A phenylalanine on one helix of 3-hydroxyacyl-CoA dehydrogenase from Ascaris lumbricoides was the landmark of this site, its ring surrounded by side chains from two helices of a 94-residue minibinder. All the structures here were modelled, so every effect on binding is a prediction rather than a measurement.

Target sequence: MISAEDTPGFIVNRLLVPYIFEALRMAERGDASMKDIDTAMKLGAGYPMGPFELADYVGLDTTKFIQDGWHEAFPDEALFKPSELLNKLVAEGKYGRKTGQGFYEY

Starting binder: SNEDRRLSKETREELKKEIEEIIKKYEKNPEDESLIEEAIELLEKIFEKLKKKGDPNRLLMANILVYSKMGRVMGVPLREYINFLRKVKKYLSQ

The predicted pose of the binder on its target:
Amino acid sequence: MISAEDTPGFIVNRLLVPYIFEALRMAERGDASMKDIDTAMKLGAGYPMGPFELADYVGLDTTKFIQDGWHEAFPDEALFKPSELLNKLVAEGKYGRKTGQGFYEY
Amino acid sequence: SNEDRRLSKETREELKKEIEEIIKKYEKNPEDESLIEEAIELLEKIFEKLKKKGDPNRLLMANILVYSKMGRVMGVPLREYINFLRKVKKYLSQ
Repeated sequence: MISAEDTPGFIVNRLLVPYIFEALRMAERGDASMKDIDTAMKLGAGYPMGPFELADYVGLDTTKFIQDGWHEAFPDEALFKPSELLNKLVAEGKYGRKTGQGFYEY
Repeated sequence: SNEDRRLSKETREELKKEIEEIIKKYEKNPEDESLIEEAIELLEKIFEKLKKKGDPNRLLMANILVYSKMGRVMGVPLREYINFLRKVKKYLSQ
């Protein structure tokens, strides 16, 4: 875990990164589609982007790098367990908006 | 060893100079919103260099970069990007 600083930016990262990975786990389990999850968060919580849209904007390679770092540091924490869906996309070179493909096509 | 994996002093000084140039532009025109994109691009460049070297600050830098991109979506004001750059400059000076 990266040492937190008392700024709004580190608080946001500390909460949003695990939130994105929980959305990934929901989709992997088949609880809901990625599009439905994004729509629910936008309409239900007022987010400007849902978690899959946001990850595509941030970059899936960067998102994976962060998750891998947290998982390495805390290998027993389920919160930081690697995502097979994310790993597959990154292995295929689909990094999100910057490559034209990620969770969605752009 | 952490010291063996740090960016060289020369590279750190070059990156600090690039940070200082953005800060100077901000001081001249604090409403220049194009500096947000310049800051994010520089943060990405710094992260890639830290990652390639295996620098111990690479995970911290990745988090700053992710926040910077999320912040652009969430409407984080330009002055916070300048604050991010100042923090990164401090880390490069250690």

That phenylalanine, target F65, lay against F47 and K51 from the binder's second helix and R58 and A62 from its third. The third helix supplied the rest of the interface, setting V66 against target V58 and I66, M70 against target L16, L54 and V58, and Y67 beside target G9, V12 and N13.

## L59→K and K69→E

On this prediction, L59→K with K69→E, both in the third helix, would make binding stronger. The pose shifted. Binder L59 had touched target I2, I66 and G69, whereas the lysine lay along W70, A73 and F74, a reasonable setting for a long, positively charged side chain. Binder K69 had touched target Y57 and hydrogen-bonded to the V58 backbone; the glutamate rested on V58 and T62. Binder R58 also gained a salt bridge to target E72. Neither change could be credited alone, and the pair became the parent for the next variant.

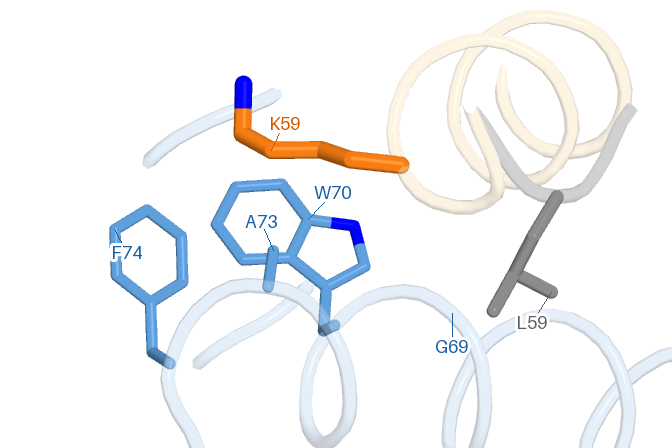
L59→K near target G69, W70, A73 and F74, with the old binder laid onto the new pose, the old side chain gray, the new one orange and target residues blue. The close-ups each come from a single predicted structure, whose polar contacts are dashed; a bond that most other predictions lack is treated as absent in the text.

## E80→Q

The E80→Q variant was predicted to bind about as well as the parent, which was retained. This fourth-helix glutamate had rested on target G9, while the glutamine only grazed target P8, I11 and V12. The negative charge apparently contributed little here.

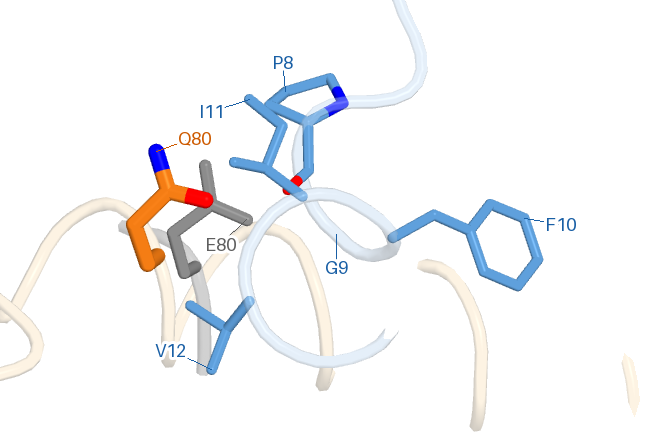
E80→Q beside the target stretch from P8 to V12.

## K90→R

Variant K90→R was computed to preserve affinity and was not kept. The lysine, farther along the fourth helix, had no persistent partner, and arginine just reached target E5. Opposite charges attract, but so glancing an encounter probably offered little.

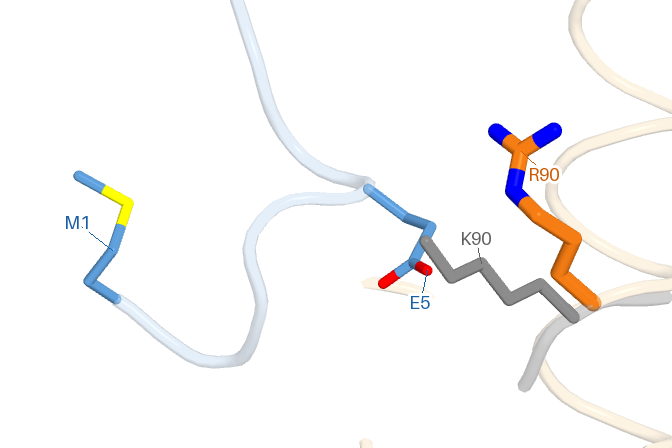
K90→R with target M1 and E5.

## A62→V and V76→A

On this prediction, A62→V with V76→A would weaken binding, so the parent stood. In the third helix, valine added target F65 to alanine's contact with I66, but binder K59 came away from target W70 and A73. In the following loop, shortening binder V76 nearly removed its contact with target V12. Either crowding at the first position or lost packing at the second could have been responsible.

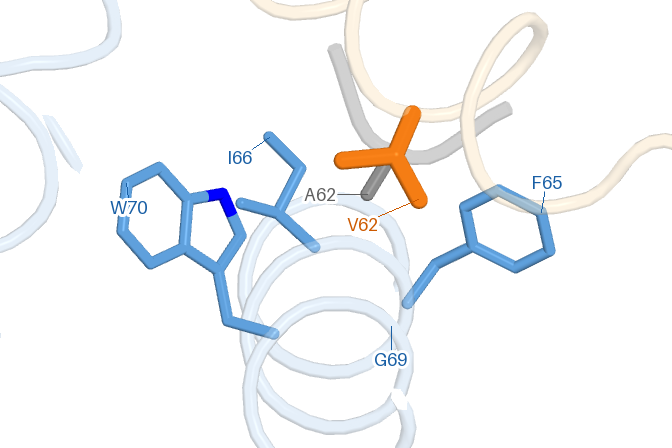
A62→V among target F65, I66, G69 and W70.

## K59→E

The K59→E variant was expected to bind about as well as the parent, and lysine stayed. Glutamate kept the contacts with target A73 and F74 while losing W70. Since reversing the charge made so little difference, the earlier improvement probably did not depend on a positive charge at binder position 59.

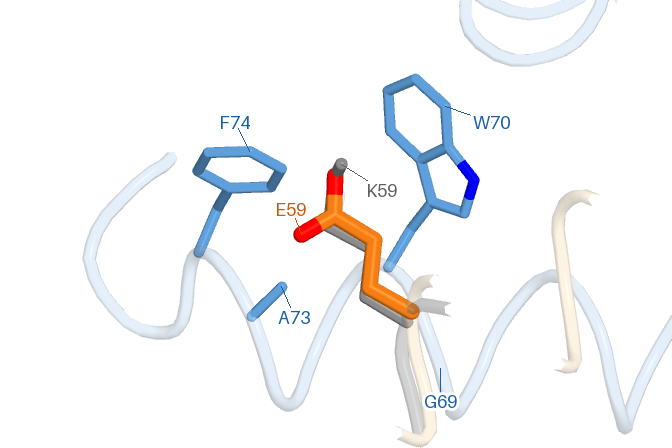
K59→E with target G69, W70, A73 and F74.

## Y67→S and K87→N

Variant Y67→S with K87→N was predicted to lower affinity sharply and was dropped. In the parent, third-helix Y67 lay against target N13 and fourth-helix K87 against target F10. The variant could not be placed reliably, leaving no new contacts to read. Losing the broad tyrosine ring was a plausible cause, though both side chains had been shortened.

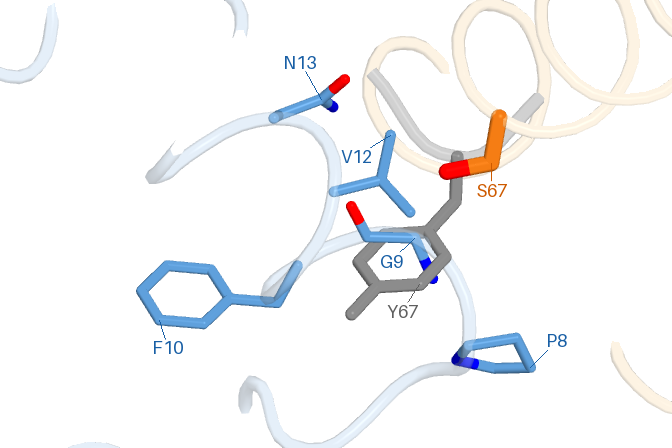
Y67→S with target P8, G9, F10, V12 and N13.

## E69→L and K87→F

On this prediction, E69→L with K87→F would leave binding much the same, and neither was kept. Leucine only brushed target V58 and T62, where glutamate had sat steadily, and phenylalanine took over lysine's contact with target F10. Making both positions hydrophobic brought no evident net benefit.

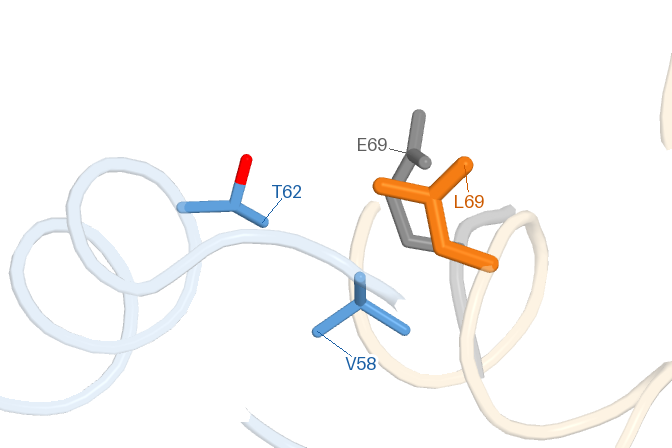
E69→L beside target V58 and T62.

## R58→K and F84→L

The R58→K, F84→L variant was modelled as binding about equally well, leaving the parent in place. Lysine still touched target E72 but lacked arginine's salt bridge. In the fourth helix, leucine reached target F10, where the phenylalanine had made no lasting contact. The salt bridge looked dispensable, unless the new packing had offset its loss.

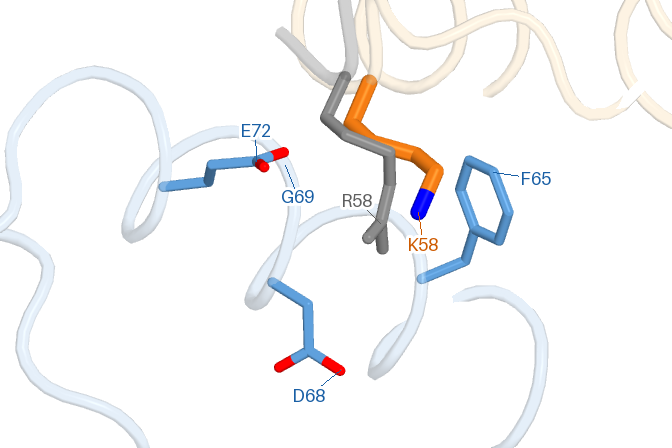
R58→K with target F65, D68, G69 and E72.

## A62→E and R86→Y

Variant A62→E with R86→Y was computed to be strongly affinity-lowering and was discarded. Glutamate lay against target F65 and G69 instead of alanine's partner I66. Binder F47 lost target F65, and binder R58 lost its salt bridge. Position 86, on the binder's fourth helix, had no stable contact before or after, so suspicion fell on placing a larger, charged group against a mostly nonpolar helix face.

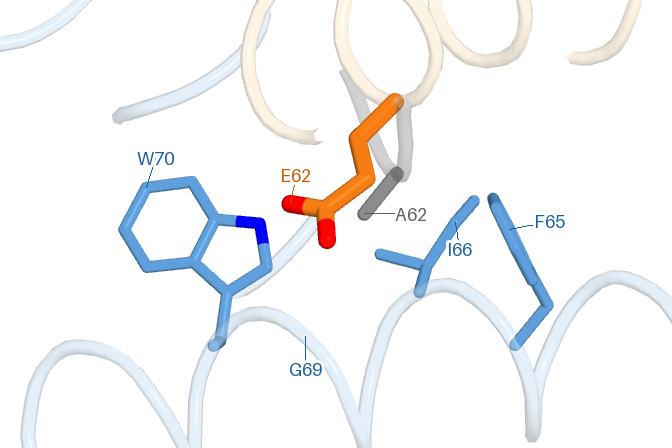
A62→E among target F65, I66, G69 and W70.

## A62→L

On this prediction, A62→L alone would make binding weaker, and alanine was retained. Leucine reached target F65, G69 and W70 but gave up I66, while binder K59 lost target A73 and binder M61 lost target F65. Even a hydrophobic replacement was thus unfavorable. Alanine's small size probably let the helices sit close together, which also fitted the valine and glutamate variants.

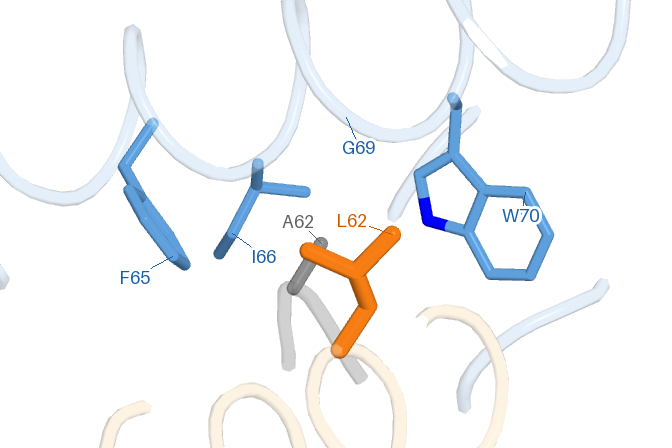
A62→L among target F65, I66, G69 and W70.

## M70→L and E80→K

The M70→L, E80→K variant was predicted to bind far worse and was set aside. Binder M70 had reached from the third helix into a hydrophobic pocket of target L16, I20, L54, V58 and I66, while binder E80 touched target G9. No dependable pose emerged, so contacts could not distinguish a poorer fit in the pocket from the effect of reversing a charge.

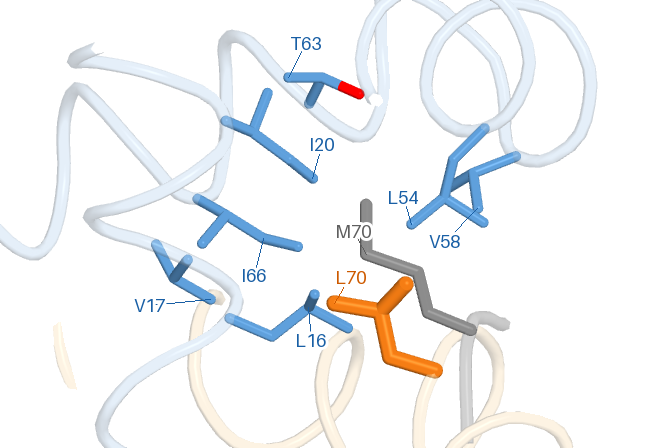
M70→L with target L16, I20, L54, V58, I66 and their neighbors.

## Y67→F and M70→L

Variant Y67→F with M70→L came out as affinity-lowering in the prediction and was not adopted. Phenylalanine preserved tyrosine's packing against target N13. Leucine held target L16, L54 and V58 but missed I20 and I66, suggesting that the longer, unbranched methionine filled the pocket better. A cost from removing the tyrosine hydroxyl could not be excluded.

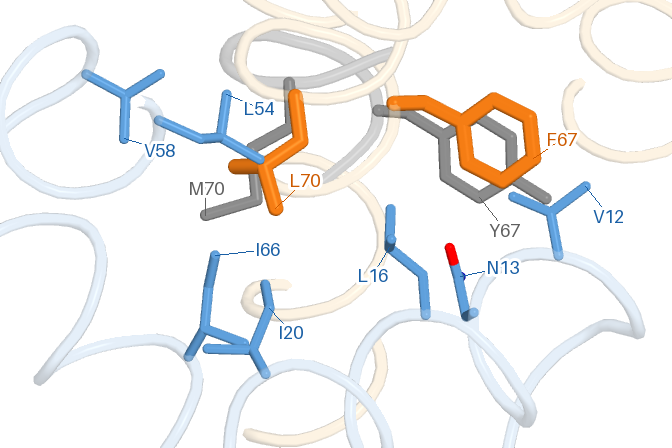
M70→L and Y67→F with target V12, N13, L16, I20, L54, V58 and I66.

## R58→W and E69→Y

On this prediction, R58→W with E69→Y would make binding much weaker, so the parent remained. Bulky rings replaced the arginine paired with target E72 and the glutamate lying on target V58 and T62, and no trustworthy pose resulted. These binder positions had tolerated lysine and leucine respectively, which made bulk a reasonable suspect without showing where it mattered.

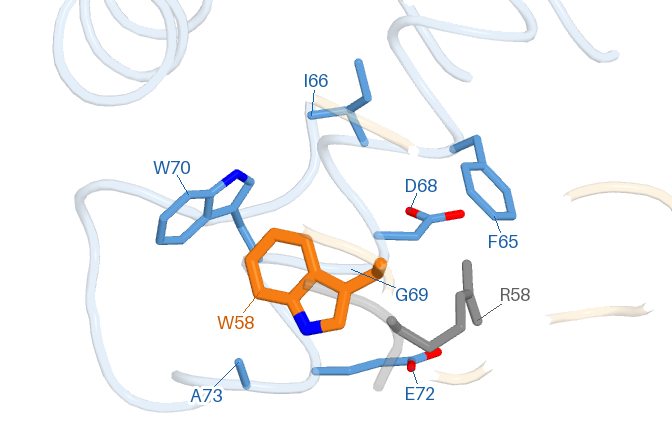
R58→W beside target F65, G69, W70, E72 and nearby residues.

## N63→D and K87→S

The N63→D, K87→S variant was predicted to bind better and became the parent. In the third helix, aspartate hydrogen-bonded to target N13 and W70 just as asparagine had, and serine kept lysine's contact with target F10. Binder V66 gained target N13, and binder Y67 gained target V12. A carboxylate may have accepted stronger hydrogen bonds from the target's amide and indole, but the smaller side chain at binder position 87 could equally have helped.

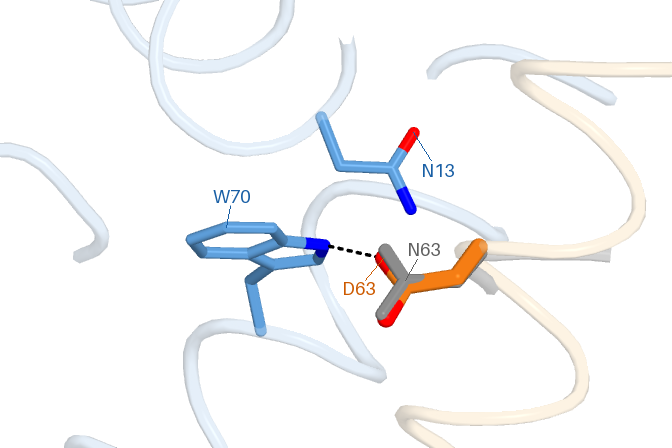
N63→D with target N13 and W70.

## A62→I and D63→W

Variant A62→I with D63→W was computed to lower affinity severely and was rejected. The parent's alanine had touched target I66, and its aspartate had bridged target N13 and W70; the variant's placement was too uncertain to interpret. Isoleucine added bulk where leucine had been unfavorable, and tryptophan could not accept hydrogen bonds as aspartate did. Either might have sufficed.

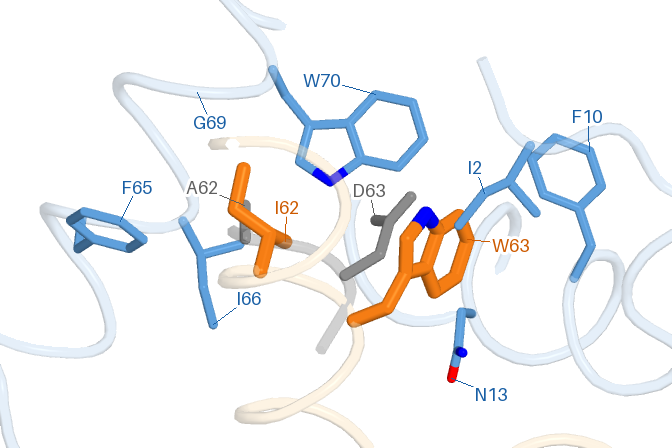
D63→W and A62→I with target N13, F65, I66, W70 and surrounding residues.

## L65→F and M70→I

On this prediction, L65→F with M70→I would weaken binding greatly, and neither was carried forward. Binder L65, in the third helix, had spanned target T62, F65 and I66, but phenylalanine kept only T62. Isoleucine retained methionine's contacts with target L54 and V58 while losing L16 and I20. Both changes thinned the hydrophobic packing and may have shared the blame.

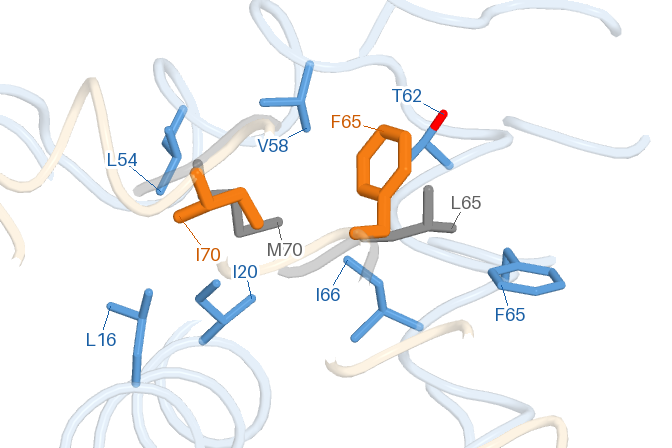
M70→I and L65→F with target L16, I20, L54, V58, T62, F65 and I66.

## R58→Q and S87→Q

The R58→Q, S87→Q variant was expected to bind about as well as the parent and did not replace it. The first glutamine touched target E72 without arginine's salt bridge, and the second met target F10 as serine had. Binder Y67 lost a hydrogen bond to the target G9 backbone. Once again, the salt bridge seemed unnecessary.

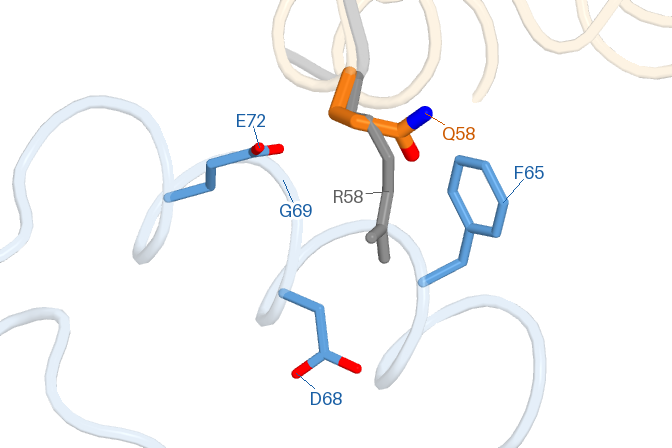
R58→Q with target F65, D68, G69 and E72.

## S87→A

Variant S87→A was predicted to enhance affinity and was kept. Both side chains touched target F10, and binder M70 regained target I66. Removing a hydroxyl beside an aromatic ring may have eased burial, and alanine also favors a helix more than serine does. Hydrophobicity alone seemed insufficient, since phenylalanine here had brought no gain when paired with E69→L.

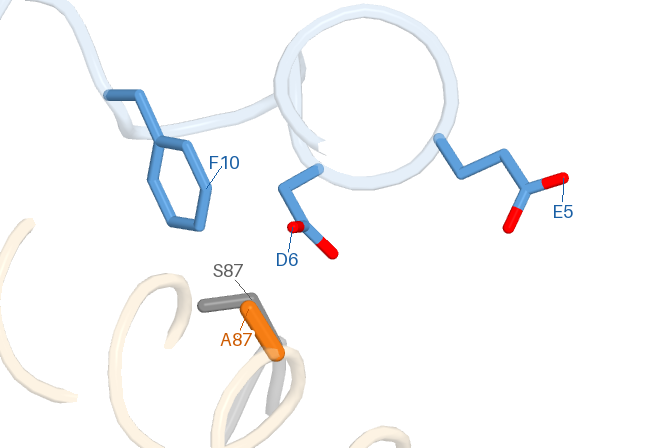
S87→A with target E5, D6 and F10.

## The resulting design

This last variant was the best overall, with predicted binding far better than that of the starting design. It carried L59→K, N63→D, K69→E and, by way of serine, K87→A.

Final binder: SNEDRRLSKETREELKKEIEEIIKKYEKNPEDESLIEEAIELLEKIFEKLKKKGDPNRKLMADILVYSEMGRVMGVPLREYINFLRAVKKYLSQ

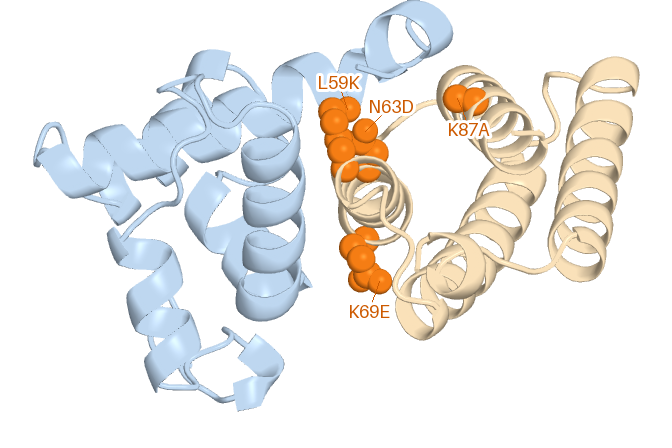
The whole final complex, with the target pale blue, the binder pale orange and side chains that differ from the start shown as orange spheres.

The predictions favored a binder whose third helix lay close against the target's hydrophobic surface. That meant a small alanine at binder position 62 against target I66, leucine at 65 across target T62, F65 and I66, and a flexible methionine at 70 reaching target L16 and I20 as well as L54 and V58. Alongside these, they favored a hydrogen-bond acceptor at binder position 63, aspartate in the best design, for target N13 and W70, an aromatic ring at 67 beside target N13, and alanine at 87 against target F10. Of these preferences, only the two alanines were supported by single changes.

The binder's charges at 58, 59, 69 and 80 appeared more negotiable. What the predictions argued against was bulk or charge at binder position 62 and, on the less direct evidence of paired changes, branched replacements for M70, serine at 67, lysine at 80, and large rings at 58, 63, 65 or 69.